Q: The target is a DinB-like domain-containing protein from Bacillales: MSSAILSSGKTIRSVLLHRAQMIPEELYDVQPAAFNNTIKWNLGHIAVVQNSILALCSLDVIELPESYESLFNMGTKPADWTITPPTKDELLAVLAEQLNKLSELSPESLEGALPKPIEMGPMRFETVAELCNFAFIHEAMHAGTISSLVKVINHNA

The starting design is a 64-residue minibinder: SYVKVTFRYGDGLIEVHYYFDGEKLKKLEVYDANGNLFVKLTFKYDDDDSDLEMEIFDPIFNFQ

Folding the sequences together gives this model.
Amino acid sequence: MSSAILSSGKTIRSVLLHRAQMIPEELYDVQPAAFNNTIKWNLGHIAVVQNSILALCSLDVIELPESYESLFNMGTKPADWTITPPTKDELLAVLAEQLNKLSELSPESLEGALPKPIEMGPMRFETVAELCNFAFIHEAMHAGTISSLVKVINHNA
Amino acid sequence: SYVKVTFRYGDGLIEVHYYFDGEKLKKLEVYDANGNLFVKLTFKYDDDDSDLEMEIFDPIFNFQ
Repeated sequence: MSSAILSSGKTIRSVLLHRAQMIPEELYDVQPAAFNNTIKWNLGHIAVVQNSILALCSLDVIELPESYESLFNMGTKPADWTITPPTKDELLAVLAEQLNKLSELSPESLEGALPKPIEMGPMRFETVAELCNFAFIHEAMHAGTISSLVKVINHNA
Repeated sequence: SYVKVTFRYGDGLIEVHYYFDGEKLKKLEVYDANGNLFVKLTFKYDDDDSDLEMEIFDPIFNFQ
């Protein structure tokens, strides 16, 4: 179970990085009318939420740039930004470093109970594996949103 | 091979189904607390390419 979860998290991030590299930077800030956010926001949000979740699991995390929380955390959106967001290259470097950190983990590090149970809205998590699994599914959903953004942006171009 | 992982959502469970071909993750399916499939990710591998196809059937969560 823990090996499958960890392998899936690394695979999801590897695919995310490959696809994000192929998206031209000029598309990262495009916000189609049907969307509340952008490619750049979704990528930053993946980074912030994974760091937060791994920290709750007492696992090693990278140090994110201080601006990332105000730009990308839950409840933020590009329309409200008052500071300069990162470039494509800066953002992908952060996401790649997070993959390096995941790749240092053993499946055994996902074993056991959380330091304390975590509730996130209607969701409840009691084990490290459960919360890590959620982090990777959350990333996958935002990767799907990025794919939808690309399709709509290219259709309207 | 196949692995199922669950987590609580209200009074029910979200189920995540991982499908492997050897060590390669081939497909991921997420079922909501009512048992409806709402996300499917298919990972394509060939000699020269890897890709992700994502289908959202009934997105009853707004993951943020």

How does it sit on the target?

A: All structures and binding outcomes here are computed, not measured. The binder lays its strands across the target's helices. Binder V16 rests on target I137, Y18 hydrogen-bonds to target N133, and F7 nestles among target M123, F125 and F134. In the binder's tail, F63 lies against target F134 and M141.

Q: The start is our first incumbent, the design to beat. Would F63Y change how well it binds?

A: No, predicted binding is essentially the same. With its added hydroxyl, the ring leaves target F134 and M141 and only grazes M74, and the backbone hydrogen bond to target H142 goes. New contacts, including a salt bridge from binder R8 to target E126, may compensate. The mutation is not kept.

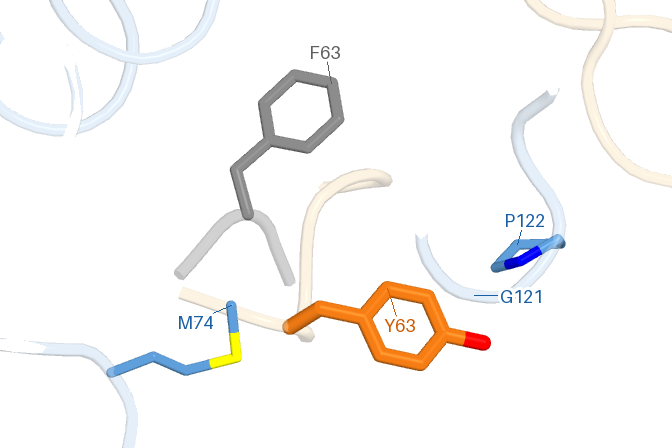
F63Y near target M74, G121 and P122, with the old binder laid onto the new pose, the old side chain gray, the new one orange and target residues blue. In every panel, a dashed line is a polar contact in that particular model; a bond that most other predictions lack is treated as absent in the text.

Q: Can the L25Y variant out-bind the incumbent?

A: No, it is predicted to fall short. Leucine on the third strand touches target S8 and T11. Tyrosine may be too bulky there, but the variant cannot be placed reliably, so its contacts are unknown.

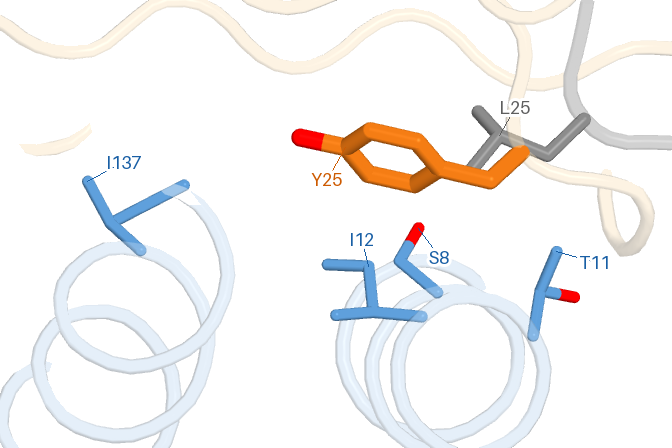
L25Y laid onto the earlier design's pose, with target S8, T11, I12 and I137.

Q: Evaluate how R8M compares with the incumbent.

A: It probably underperforms. This first-strand arginine only brushes target P122, M123 and R124, and the variant's placement is uncertain. Such light contacts do not explain the loss.

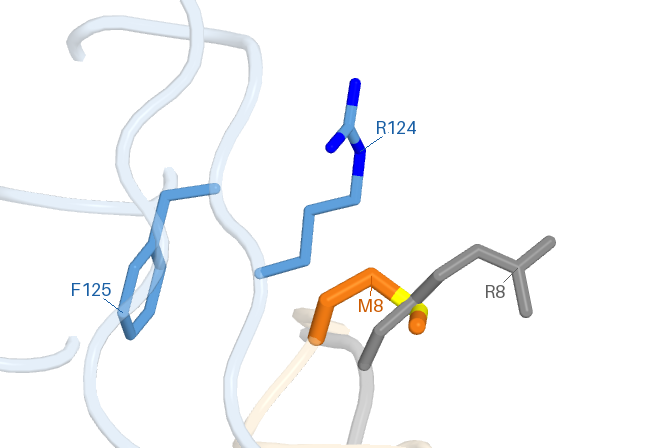
R8M laid onto the earlier design's pose, with target R124 and F125.

Q: Would K44Y make any difference to binding?

A: Yes, predicted binding is far stronger, and this becomes the incumbent. Neither lysine nor tyrosine at this fourth-strand position steadily touches the target. Elsewhere, binder Y18 settles against target N133, while V30 leaves target I137 and F43 leaves target T11. These shifts do not readily explain the gain, though tyrosine suits strands and might steady the sheet.

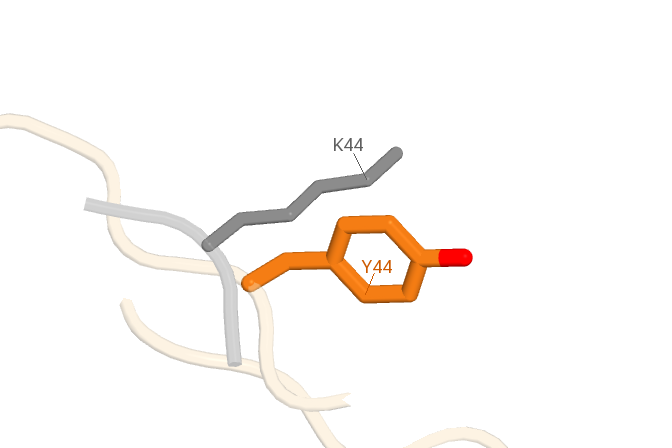
K44Y, with no target residue close enough to draw.

Q: Can F7V beat the new incumbent?

A: No, it is predicted to fall far short. The first-strand phenylalanine spans target M123, F125, E130 and F134, whereas valine reaches only F125. Binder Y18 also loses its packing against target N133. Valine seems too small to fill this largely hydrophobic patch.

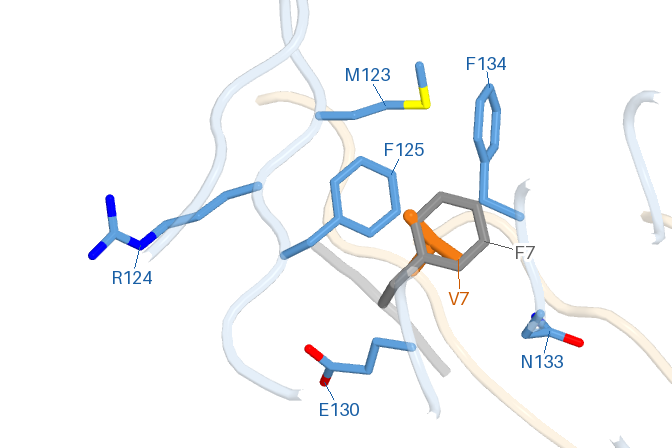
F7V among target residues including M123, F125, E130 and F134.

Q: How does L52I affect the binder?

A: It probably outperforms the incumbent by a wide margin, and is carried forward with K44Y. Leucine on the fifth strand touches target A143, and isoleucine adds I12 and V15. Binder D49 also gains a salt bridge to target R19, S50 a hydrogen bond to target H18, and Q64 a backbone hydrogen bond to target H45. Branching nearer the backbone may seat the strand better.

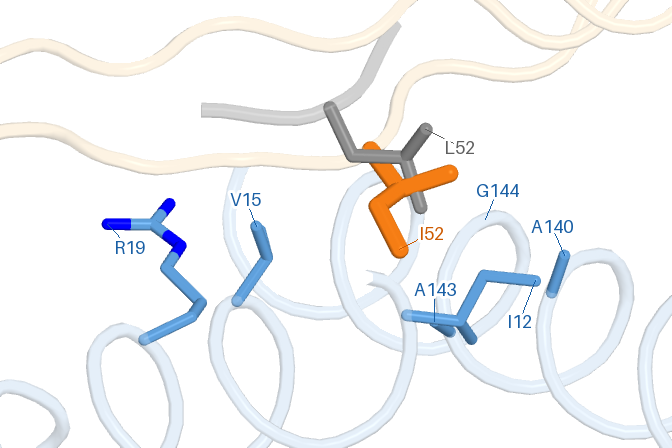
L52I among target residues including I12, V15, R19 and A143.

Q: Would R8Q leave it binding any differently?

A: No, essentially no differently in the prediction, so arginine stays. Both residues lie against target R124 and share a backbone-to-backbone hydrogen bond with it. Glutamine removes a close pairing of positive charges without evident benefit, suggesting that the repulsion costs little.

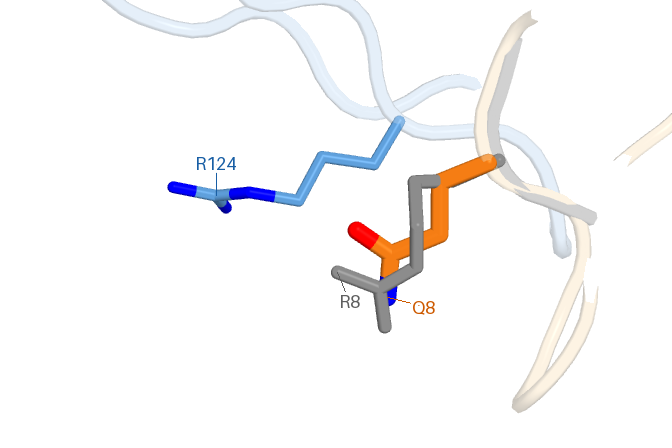
R8Q beside target R124.

Q: Can V16Q bind more tightly than the incumbent?

A: No, it is expected to bind far more weakly. Glutamine on the second strand keeps valine's contact with target I137 and adds a hydrogen bond to N133. However, binder V3 loses target M1, F7 loses target E130, and D49 loses its salt bridge. A longer, polar side chain may unsettle the surrounding fit by more than a hydrogen bond repays.

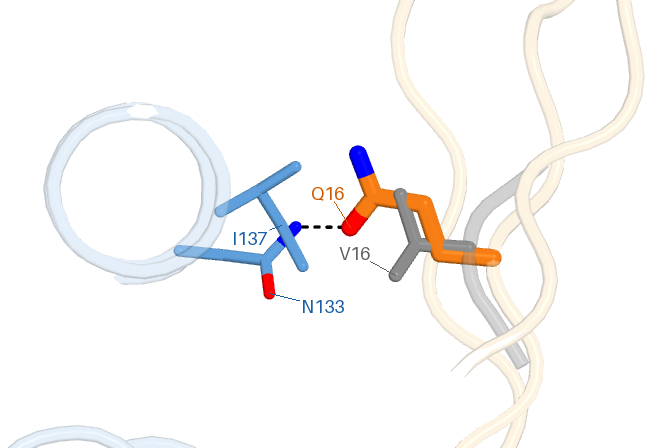
V16Q beside target N133 and I137.

Q: Evaluate P59K against the incumbent.

A: It probably matches it, and is not kept. Neither proline nor lysine in this loop makes lasting contact with the target, which may be why the added charge and flexibility matter little.

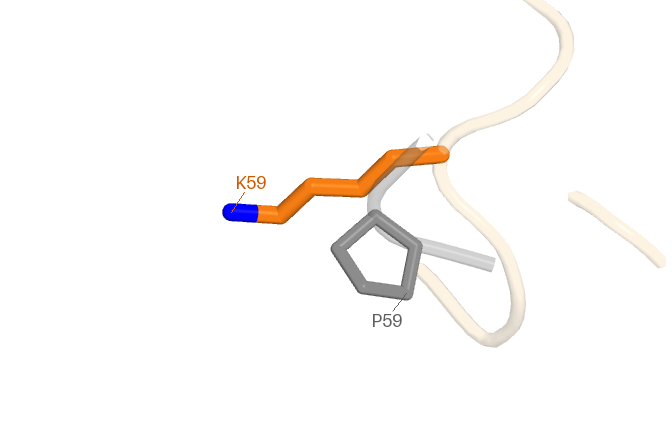
P59K, with no target residue near enough to show.

Q: Would Y18R alter binding?

A: Yes, it is predicted to weaken it greatly. The second-strand tyrosine rests against target S8 and N133 and hydrogen-bonds to N133. The arginine variant has no dependable pose, but a flexible, charged chain is plausibly a poor substitute for a flat ring with a hydroxyl.

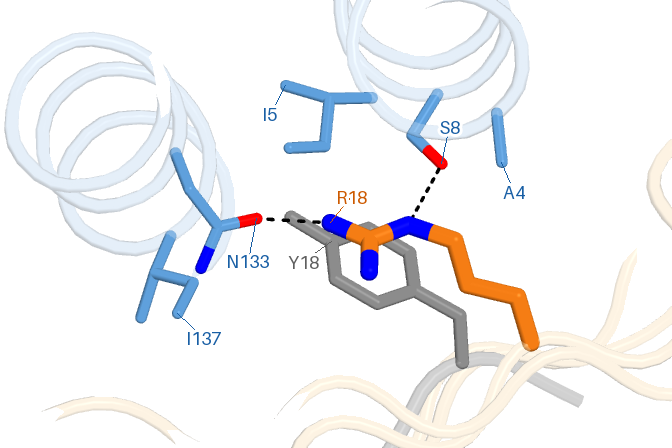
Y18R with target A4, I5, S8, N133 and I137.

Q: Can the V30L variant out-bind the incumbent?

A: Yes, the prediction says it can. Valine on the third strand has no steady hold on the target, while the longer leucine reaches target I137. That hydrophobic contact seems to outweigh binder F7 losing target E130. V30L joins K44Y and L52I in the incumbent.

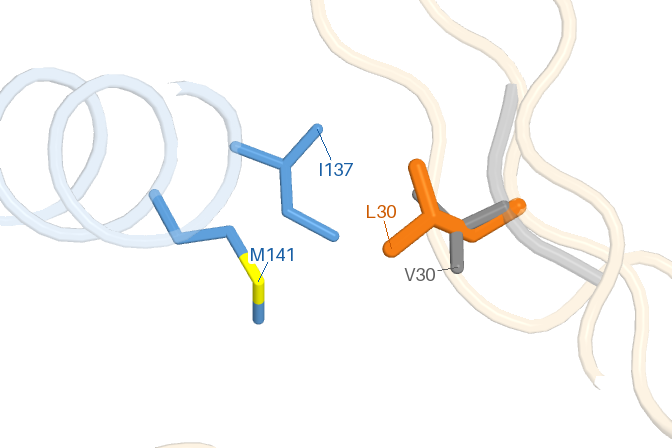
V30L beside target I137 and M141.

Q: How does F43Y measure up?

A: It probably underperforms badly. Phenylalanine on the fourth strand touches target I12, whereas tyrosine meets V15 instead. Binder I52 gains a backbone hydrogen bond to target S147, but V3 loses target M1 and F20 loses target A4. The hydroxyl may be hard to accommodate on this nonpolar surface, shifting the sheet.

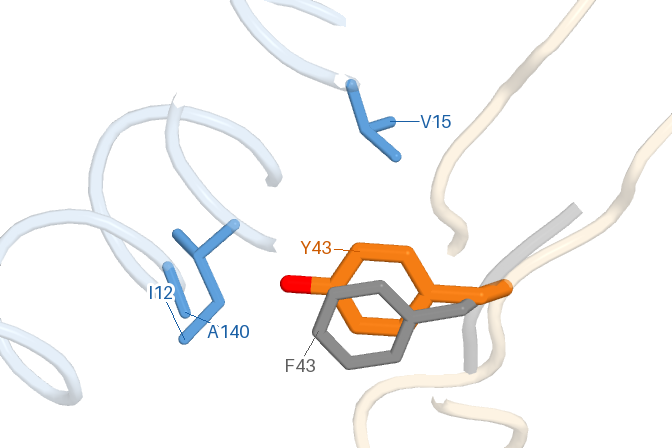
F43Y with target I12, V15 and A140.

Q: Would D47S bind any differently from the incumbent?

A: No, computed binding is about the same, and aspartate stays. Either loop residue only skims target H18, so the negative charge appears dispensable.

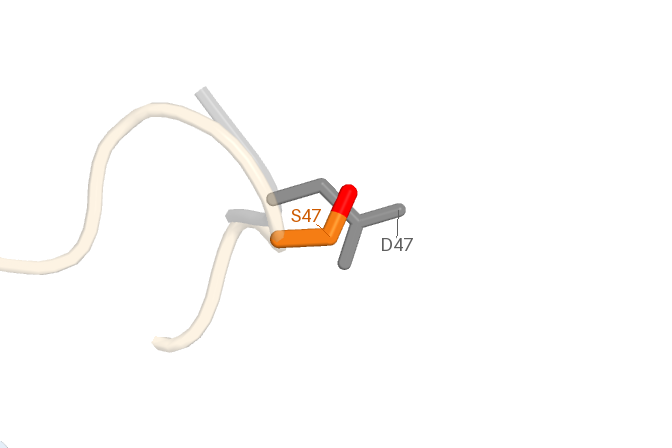
D47S, with no target residue close enough to draw.

Q: Can D47Y, at the same position, beat the incumbent?

A: No, it is predicted to tie, and is not kept. The glancing contact with target H18 becomes a backbone hydrogen bond, but binder S50 stops packing against that histidine and D49 loses its salt bridge to target R19. The gain and losses may cancel.

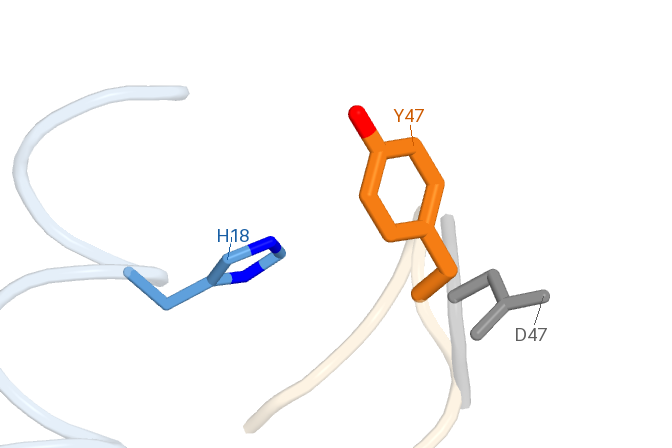
D47Y beside target H18.

Q: Evaluate the effect of Q64K.

A: It probably matches the incumbent, which stays. The binder's terminal residue hydrogen-bonds to target H45 and H138 either way. These bonds use the backbone, which likely explains why swapping the side chain matters little.

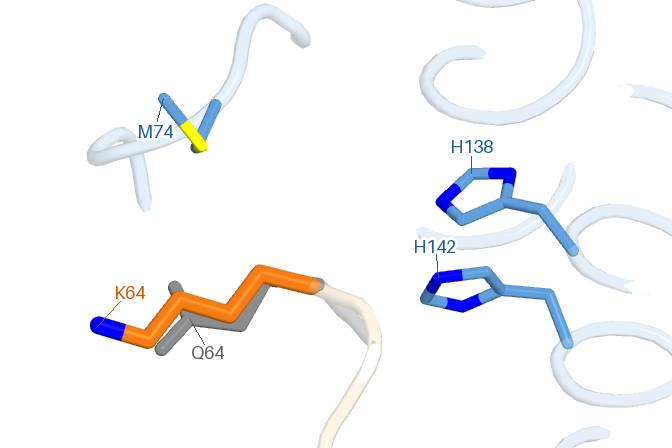
Q64K with target M74, H138 and H142.

Q: Would V16Y change the binder's hold on the target?

A: Yes, the modelled hold is far weaker. Tyrosine keeps valine's contact with target I137 and adds N133, and binder L28 also reaches target I137. Yet binder F7 loses that residue and V3 loses target M1. As with glutamine, a larger, more polar side chain seems to displace its neighbours.

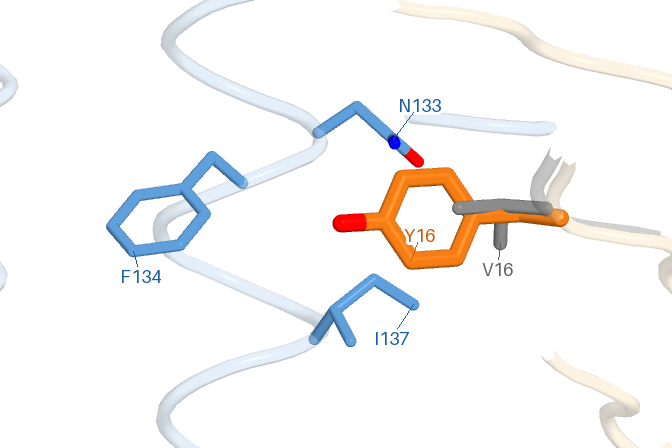
V16Y with target N133, F134 and I137.

Q: Can Y18V out-bind the incumbent?

A: No, it falls far short in the prediction. Valine scarcely reaches target S8 and gives up tyrosine's packing and hydrogen bond with target N133. Binder S50 also loses its hydrogen bond to target H18. Together with the arginine trial, this suggests a need for the ring, its hydroxyl or both.

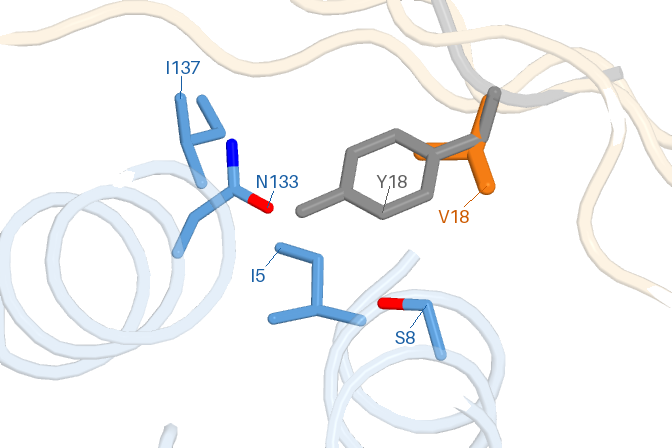
Y18V with target I5, S8, N133 and I137.

Q: How does F63Y fare on the present incumbent?

A: It probably underperforms by a wide margin. Phenylalanine now lies against target M123, F134 and M141, and tyrosine retains only M141. Binder F61 picks up target M141, but F7 loses target I137. The same mutation ties on the starting design, so the hydroxyl's cost seems to depend on whether the rest of the interface can compensate.

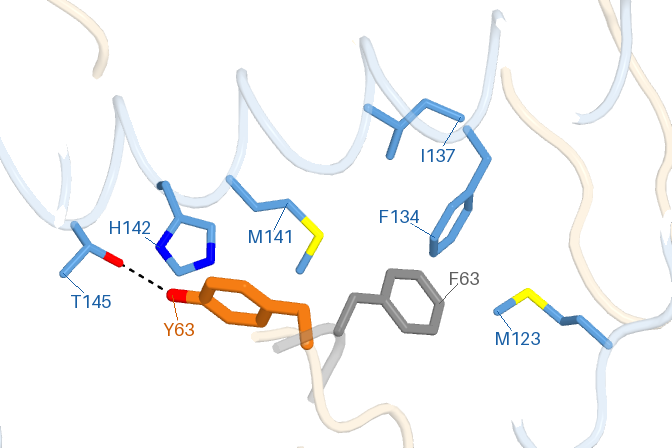
F63Y among target residues including M123, F134, I137 and M141.

Q: Which design ranks best overall?

A: The one carrying K44Y, L52I and V30L, predicted to bind far better than the start: SYVKVTFRYGDGLIEVHYYFDGEKLKKLELYDANGNLFVKLTFYYDDDDSDIEMEIFDPIFNFQ

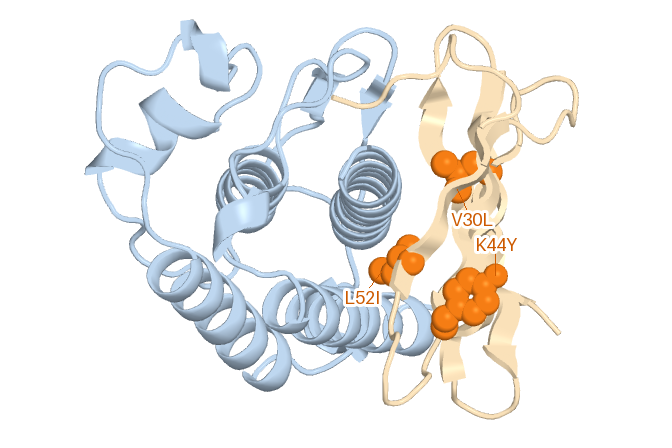
The whole final complex, with the target pale blue, the binder pale orange and the side chains changed by V30L, K44Y and L52I as orange spheres.

Q: What does this target want from a binder?

A: The predictions favor a closely fitted hydrophobic face. On the binder, that means phenylalanine at 7 and 63 for the patch around target M123 and F134, compact V16 and longer L30 against target I137, and F43 and I52 against target I12. They also favor tyrosine at binder position 18, hydrogen-bonded to target N133, and at 44, where direct contacts do not explain the benefit.

Binder positions 47, 59 and 64 tolerate the substitutions tried. Position 8 accepts glutamine, although methionine fares worse on the starting design. The predictions argue against shrinking binder F7 or Y18, putting arginine at 18, placing larger, more polar residues at 16 or 25, and adding a hydroxyl to F43 or, in the best design, F63.